A loop glutamine, touched by three residues of the starting nanobody, is the landmark of this site on a PepSY domain-containing protein from Rhodospirillales.

Target: MMTRSIRILAALASLSFAAPAFAADLCKPADGPAKPESEIRAMLEGQGYQIRKIATEDGCIEMKGTDKAGKRAEVYVHPVTGEIVKVK

Starting nanobody: QVQLVESGGGLVRTGGSLRLSCAASGSSLGIYPMKWYRQAPGLQREWIATIMTNGYTFYASSVEGRFTGSRENEETVYLYLNNLEPEDTAVYYCEVYIIEEEVSYWGQGTQVTVSS

Predicted structure:
Amino acid sequence: MMTRSIRILAALASLSFAAPAFAADLCKPADGPAKPESEIRAMLEGQGYQIRKIATEDGCIEMKGTDKAGKRAEVYVHPVTGEIVKVK
Amino acid sequence: QVQLVESGGGLVRTGGSLRLSCAASGSSLGIYPMKWYRQAPGLQREWIATIMTNGYTFYASSVEGRFTGSRENEETVYLYLNNLEPEDTAVYYCEVYIIEEEVSYWGQGTQVTVSS
């Protein structure tokens, strides 16, 4: 009983806090189905992006790659609306 | 392992035209965008055009409307330079960026000189 139970029970109570959706989700839910990745890829390539990787981040589709001028870019696209919501 | 060779540069009068070529050898280069840059004496290298694998082309504002890029095949792209001005005098380079490796390959460059 000394017990590994110290599993930081106090920390366990924090479960409920682990979902601070308010702070994390850059792309908020919207009505309608998510666009296929192929559609997001074509839209980004039509703007000159060279795509290295597409993933999900903060409720968004995140593209990592380069822009038309060859500069590194991270592009966040809303999966339902297809809008670019952020570019880093 | 990738080699790029530019050609077609030369001396031309203001208002003249040239066609530059970039020939690539190595792995399958048709899956990567190919880009054109130029470097005038004393200046930093400037991006001027990108030719995407799907045929889309993009240009810097300084050359849009005068320069046209095209892809002939998986290994060769062109840059058509029209209405040349003395300010277009530069060494012109082509480049391919292998995004998975984060490595650029460059040609040796071809000189374009525009006389007044």
């Amino acid at each position: 009983m000394m017990t590994r139970s110290i599993r930081i029970l106090a920390a366990l109570a924090s479960l409920s806090f682990a979902a601070p959706a308010f702070a994390a989700d850059l792309c908020k839910p919207a009505d309608g189905p998510a666009k296929p990745e192929s559609e997001i890829r074509a839209m980004l390539e039509g703007q000159g992006y060279q795509i290295r990787k597409i993933a999900t981040e903060d409720g968004c589709i995140e593209m990592k790659g380069t822009d038309k001028a060859g500069k590194r870019a991270e592009v966040y696209v809303h999966p339902v609306t297809g809008e670019i919501v952020k570019v880093k | 392992q990738v080699q790029l060779v530019e050609s077609g540069g030369g001396l031309v009068r203001t208002g003249g035209s040239l066609r530059l070529s970039c020939a690539a050898s190595g792995s399958s280069l048709g899956i990567y965008p190919m880009k054109w840059y130029r470097q005038a004496p004393g200046l930093q290298r400037e991006w001027i055009a990108t030719i995407m694998t799907n045929g889309y082309t993009f240009y810097a504002s300084s050359v849009e409307g005068r320069f046209t890029g095209s892809r002939e095949n998986e290994e060769t792209v062109y840059l058509y330079l029209n209405n040349l001005e003395p300010e277009d005098t530069a060494v012109y380079y082509c480049e391919v960026y292998i995004i998975e490796e984060e490595v650029s390959y460059w040609g040796q460059g071809t000189q374009v000189t525009v006389s007044s």

All structures and binding outcomes here are computed, not measured. Numbering runs sequentially along each chain, not by an antibody scheme. Each design mutates the reference, meaning the best nanobody so far.

## Design 1

The binder's F58, in CDR2, rests against target Q47, G48 and K68. Does F to Y at position 58 leave predicted binding unchanged?

Result: No, it goes down, and no reliable pose emerges. The added hydroxyl may be hard to accommodate.

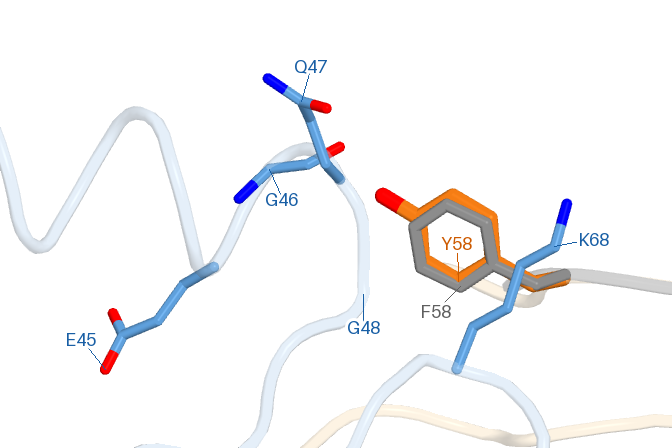
F to Y at position 58, overlaid on the reference pose near target Q47, G48 and K68, with the old side chain gray, the new orange and the target blue. Each close-up shows one of several predicted models, with close polar atoms joined by dashes; the description keeps to bonds found in a majority of the models.

## Design 2

In CDR2, T50 hydrogen-bonds to the backbone of target K68. Is T to E at position 50 expected to bind better or worse?

Result: Worse; predicted binding drops and the placement is uncertain. Glutamate is longer and cannot donate threonine's hydrogen bond, which may explain the loss.

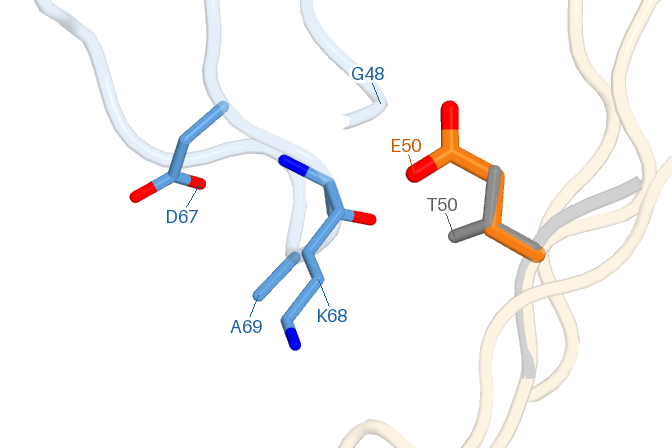
T to E at position 50, overlaid near target K68 and A69.

## Design 3

I99, in CDR3, lies against target Q50 and R52. Does I to E at position 99 strengthen predicted binding?

Result: No, it weakens, with no dependable pose. A possible charge pair with R52 apparently cannot replace nonpolar packing.

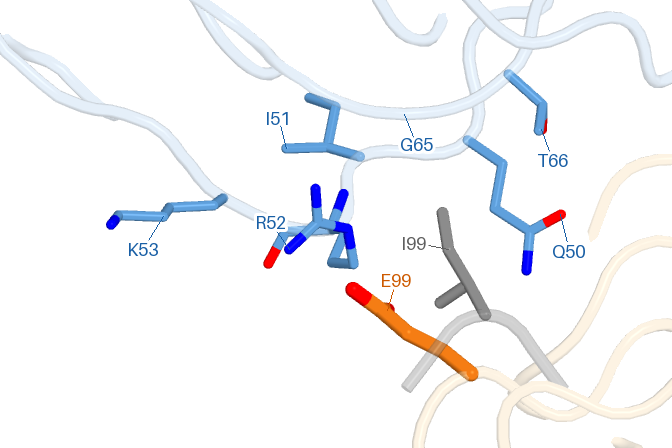
I to E at position 99, overlaid near target Q50 and R52.

## Design 4

How does F to W at position 58, enlarging the ring that meets target Q47, G48 and K68, alter the interaction?

Result: The modelled interaction is diminished and its geometry unclear. Tryptophan may be too bulky.

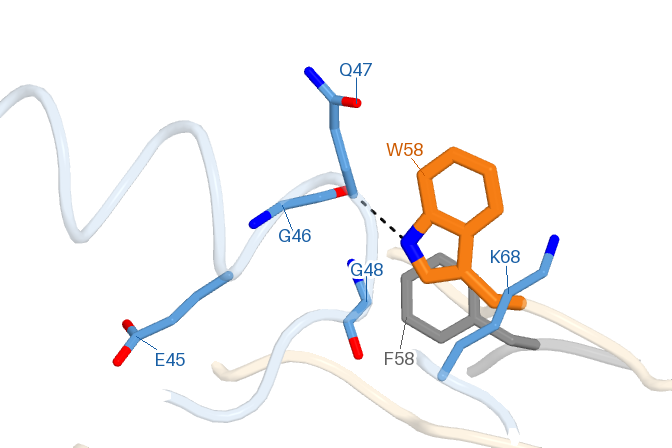
F to W at position 58, near target Q47, G48 and K68.

## Design 5

F to S at position 58 removes the ring touching target Q47, G48 and K68. Does predicted binding improve or worsen?

Result: It worsens, leaving no convincing pose. Small, polar serine probably leaves this patch uncovered.

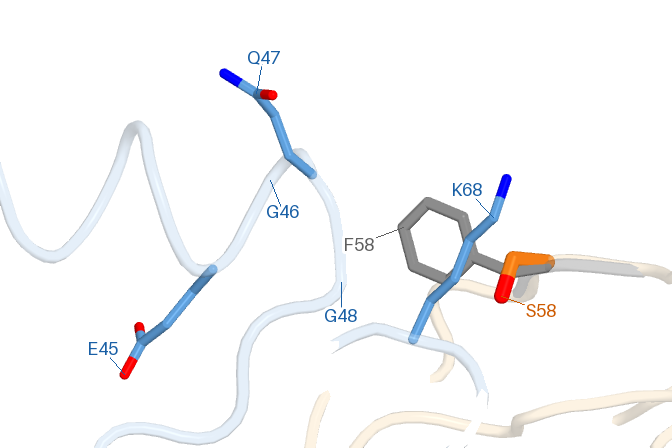
F to S at position 58, overlaid near target Q47, G48 and K68.

## Design 6

Y97, in CDR3, touches target T66 and hydrogen-bonds through its backbone to Q50, while the binder's F58 covers the target's G48 patch. Do F to W at position 58 and Y to F at position 97 leave predicted binding unchanged?

Result: No, it goes down, and the pose is unreliable. Tryptophan already loses alone, so the effect of F97 is unknown.

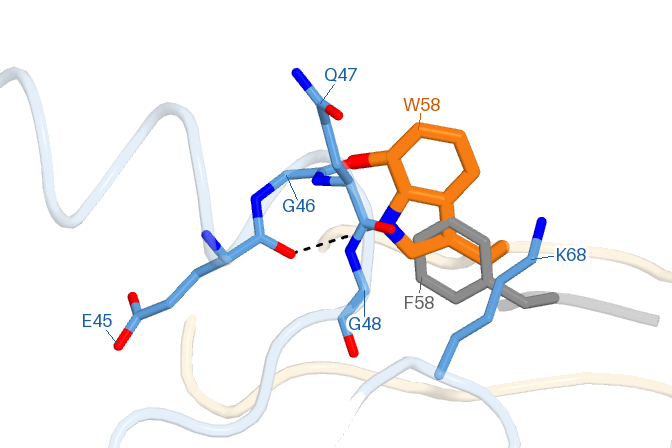
F to W at position 58, beside target Q47, G48 and K68.

## Design 7

P33, in CDR1, touches target Q50, and the binder's I99 touches Q50 and R52. Is a design with P to V at position 33 and I to Y at position 99 expected to bind better or worse?

Result: Worse; predicted binding drops, without a settled pose. Either altered loop shape or added bulk could be responsible.

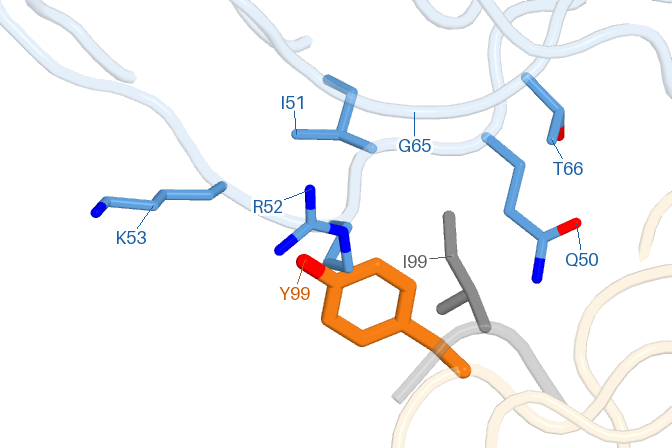
I to Y at position 99, overlaid near target Q50 and R52.

## Design 8

Does F to V at position 58, replacing the ring against target Q47, G48 and K68, strengthen predicted binding?

Result: No, it weakens, and the docking is uncertain. Nonpolar character alone seems insufficient here.

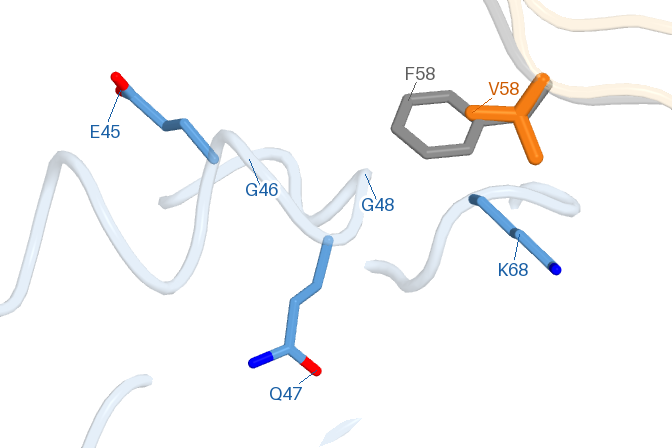
F to V at position 58, overlaid near target Q47, G48 and K68.

## Design 9

Y56, in CDR2, leans on G46 in a target helix. How does Y to R at position 56 alter the interaction?

Result: Predicted binding stays about the same, so the mutation is not kept. Arginine hydrogen-bonds to the G46 backbone, framework W47 bonds to the backbone of target K68, and binder Y97 gains packing against Q50. These gains may only offset the lost ring contact.

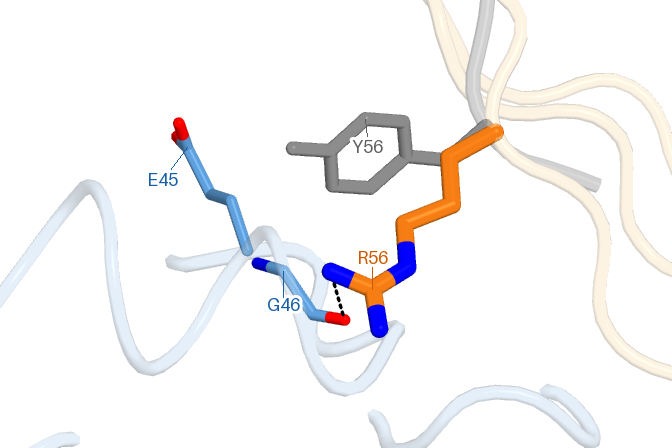
Y to R at position 56, near target E45 and G46.

## Design 10

S28, in CDR1, has no consistent contact with the target. Does S to N at position 28 improve or worsen predicted binding?

Result: It improves it, and this design becomes the reference. N28 makes no lasting contact either, so the contacts do not explain the gain.

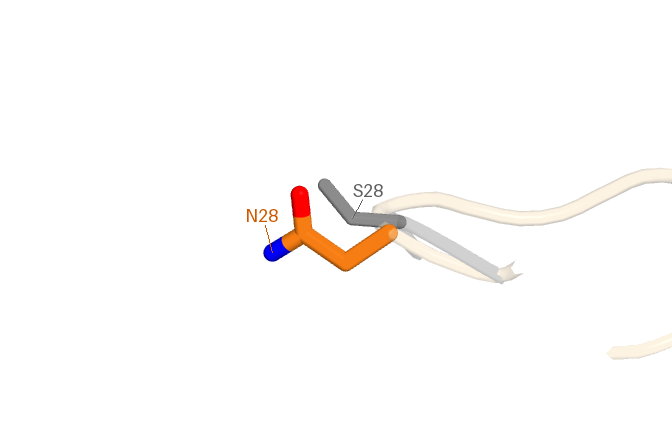
S to N at position 28, with no target residue close enough to draw.

## Design 11

With N28 in place, the binder's F58 still meets target Q47, G48 and K68. Does F to T at position 58 leave predicted binding unchanged?

Result: No, it falls sharply, with no trustworthy pose. Threonine probably cannot match the ring's broad surface.

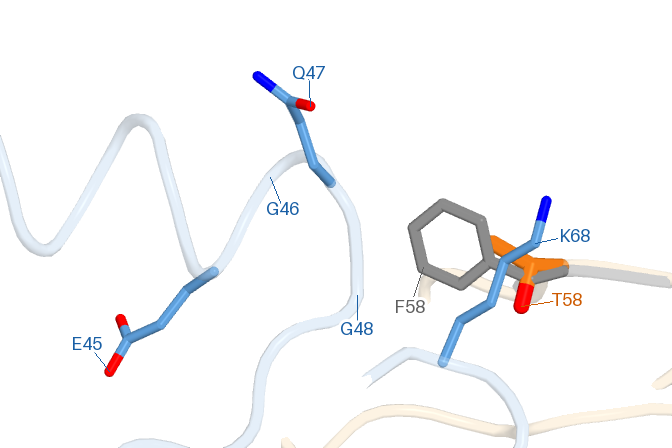
F to T at position 58, overlaid near target Q47, G48 and K68.

## Design 12

Y32, in CDR1, only grazes target Q50, while the binder's F58 covers the G48 patch. Would Y to F at position 32 with F to Y at position 58 be predicted to bind better or worse?

Result: Far worse, with no clear modelled pose. Tyrosine at 58 loses on its own, but the two mutations' shares cannot be separated.

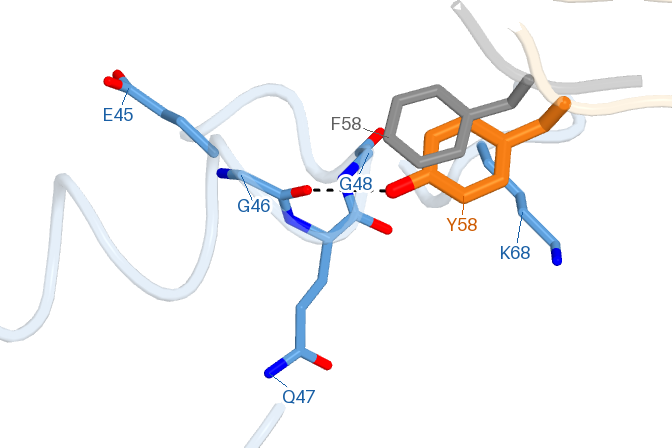
F to Y at position 58, near target Q47, G48 and K68.

## Design 13

Does Y to L at position 32, replacing the ring that brushes target Q50, strengthen predicted binding?

Result: No, it weakens greatly, and the placement is uncertain. So faint a contact hardly explains this; the ring may support CDR1's shape.

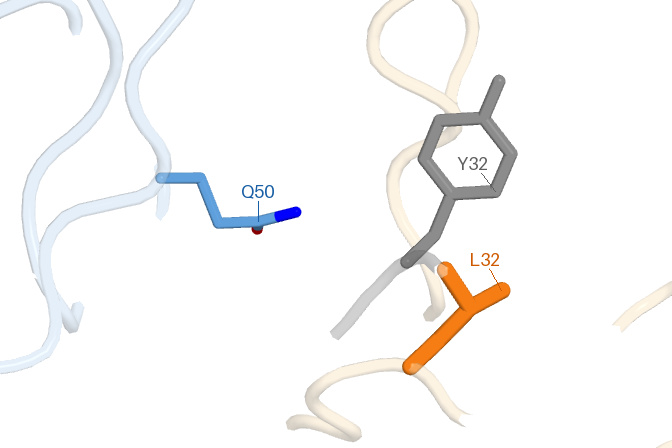
Y to L at position 32, near target Q50.

## Design 14

How does F to Q at position 58, exchanging the ring on target Q47, G48 and K68 for an amide, alter the interaction?

Result: The predicted interaction is greatly diminished, with no reliable pose. A flexible polar chain seems a poor substitute for a flat nonpolar face.

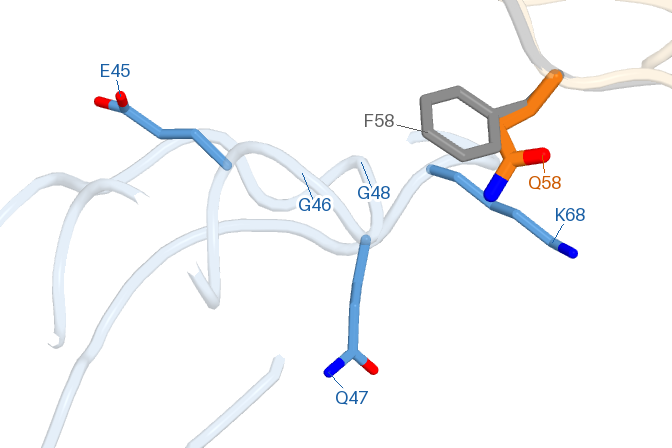
F to Q at position 58, overlaid near target Q47, G48 and K68.

## Design 15

L29, in CDR1, has no regular target contact; the binder's Y97 touches target T66 and bonds through its backbone to Q50. Do L to V at position 29 and Y to L at position 97 improve or worsen predicted binding?

Result: They improve it greatly, and both join the reference. L97 keeps the old contacts and also nestles against Q50, while V29 has no regular contact. Elsewhere, binder K35 gains a hydrogen bond to target Q50, W47 gains one to the K68 backbone, and E102 settles against R52. Leucine may allow a closer fit, although neither mutation is tested alone.

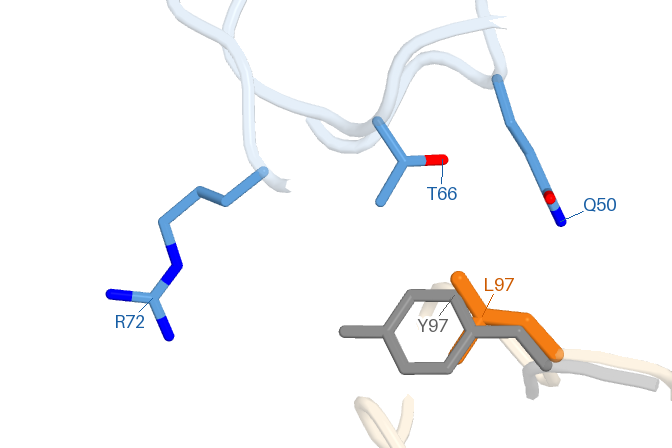
Y to L at position 97, near target Q50, T66 and R72.

## Design 16

In CDR3, L97 presses on target Q50 and T66, and E102 forms a salt bridge with target R52. Do L to N at position 97 and E to A at position 102 leave predicted binding unchanged?

Result: No, it drops steeply. N97 keeps the backbone bond to Q50 but loses the packing, and A102 loses hold of R52. Either loss, or both, could be responsible.

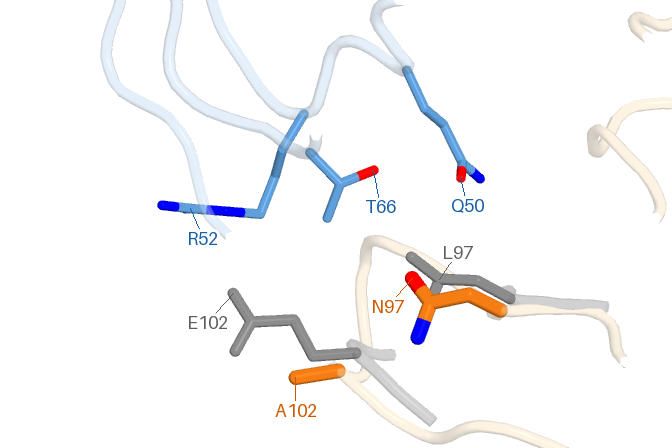
L to N at position 97 and E to A at position 102, near target Q50, R52 and T66.

## Design 17

The binder's Y56 rests on target G46. Is Y to K at position 56 expected to bind better or worse?

Result: Better; predicted binding improves, and K56 joins the reference. Lysine hydrogen-bonds to the G46 backbone, whose carbonyl suits a charged donor. Arginine makes such a bond without a gain, so lysine's slimmer tip or the intervening mutations may matter.

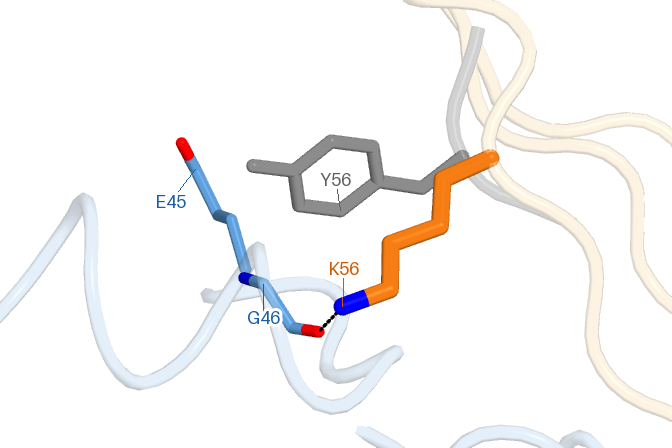
Y to K at position 56, near target E45 and G46.

## Design 18

The binder's P33 sits against target Q50. Does P to L at position 33 strengthen predicted binding?

Result: No, it weakens greatly, leaving no dependable pose. Leucine may crowd Q50 or loosen a loop that proline stiffens.

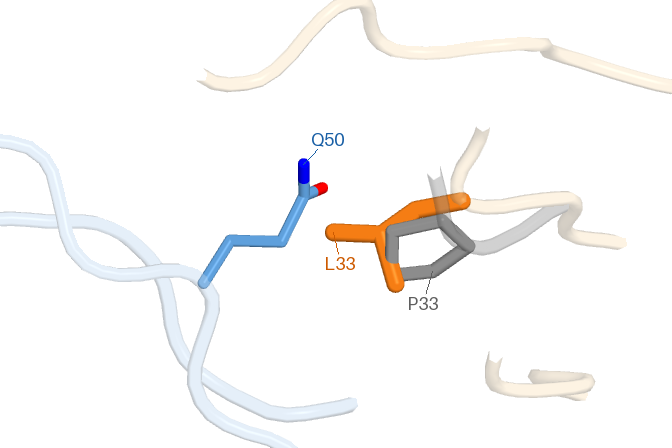
P to L at position 33, overlaid near target Q50.

## Design 19

K35, in CDR1, hydrogen-bonds to target Q50 and touches A69 and G70. How does K to Y at position 35 alter the interaction?

Result: The predicted interaction is greatly diminished. Y35 still touches A69 and G70 but loses the Q50 bond. Binder L97 also loses its Q50 contacts and W47 its bond to K68, although I99 now reaches target G65. The ring probably shifts the interface.

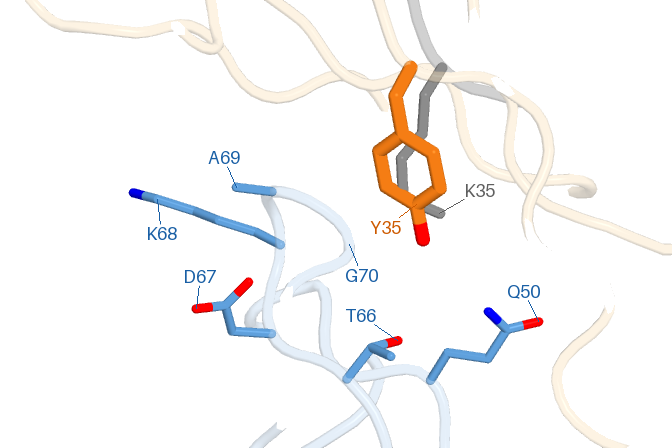
K to Y at position 35, near target Q50, A69 and G70.

## What the target wants

Design 17 is the best overall, predicted to bind far better than the start, with a confidently modelled interface. It carries S to N at position 28, L to V at position 29, Y to K at position 56 and Y to L at position 97.

Final nanobody: QVQLVESGGGLVRTGGSLRLSCAASGSNVGIYPMKWYRQAPGLQREWIATIMTNGKTFYASSVEGRFTGSRENEETVYLYLNNLEPEDTAVYYCEVLIIEEEVSYWGQGTQVTVSS

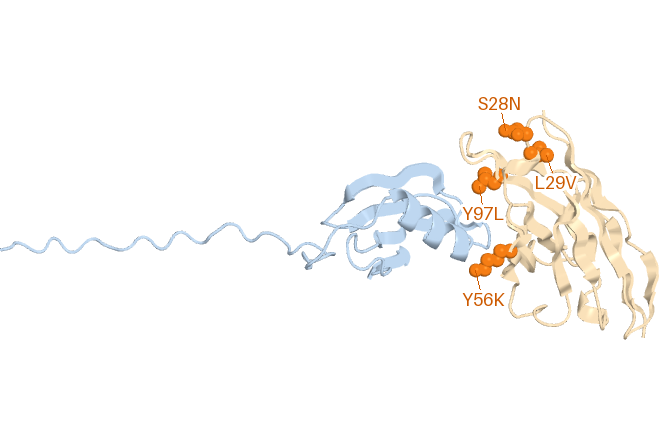
The final complex, with the target pale blue, the binder pale orange and the mutated side chains as orange spheres.

The predictions favor surrounding target Q50 with compact nonpolar side chains (P33, L97 and I99) and a hydrogen bond from K35, while acidic E102 pairs with target R52. They also favor hydrogen bonds to the target's backbone: from Y37 to A69, from W47 and T50 to K68, and from K56 to G46. The target's G48 patch is covered by binder M52 and F58, and phenylalanine outperforms every replacement tried at 58, whether larger, smaller or more polar. N28 and V29 belong to the favored design without a clear contact role.

The predictions argue against glutamate at binder position 50 or 99, leucine at 32 or 33, tyrosine at 35, and giving up the packing at 97 together with the salt bridge at 102.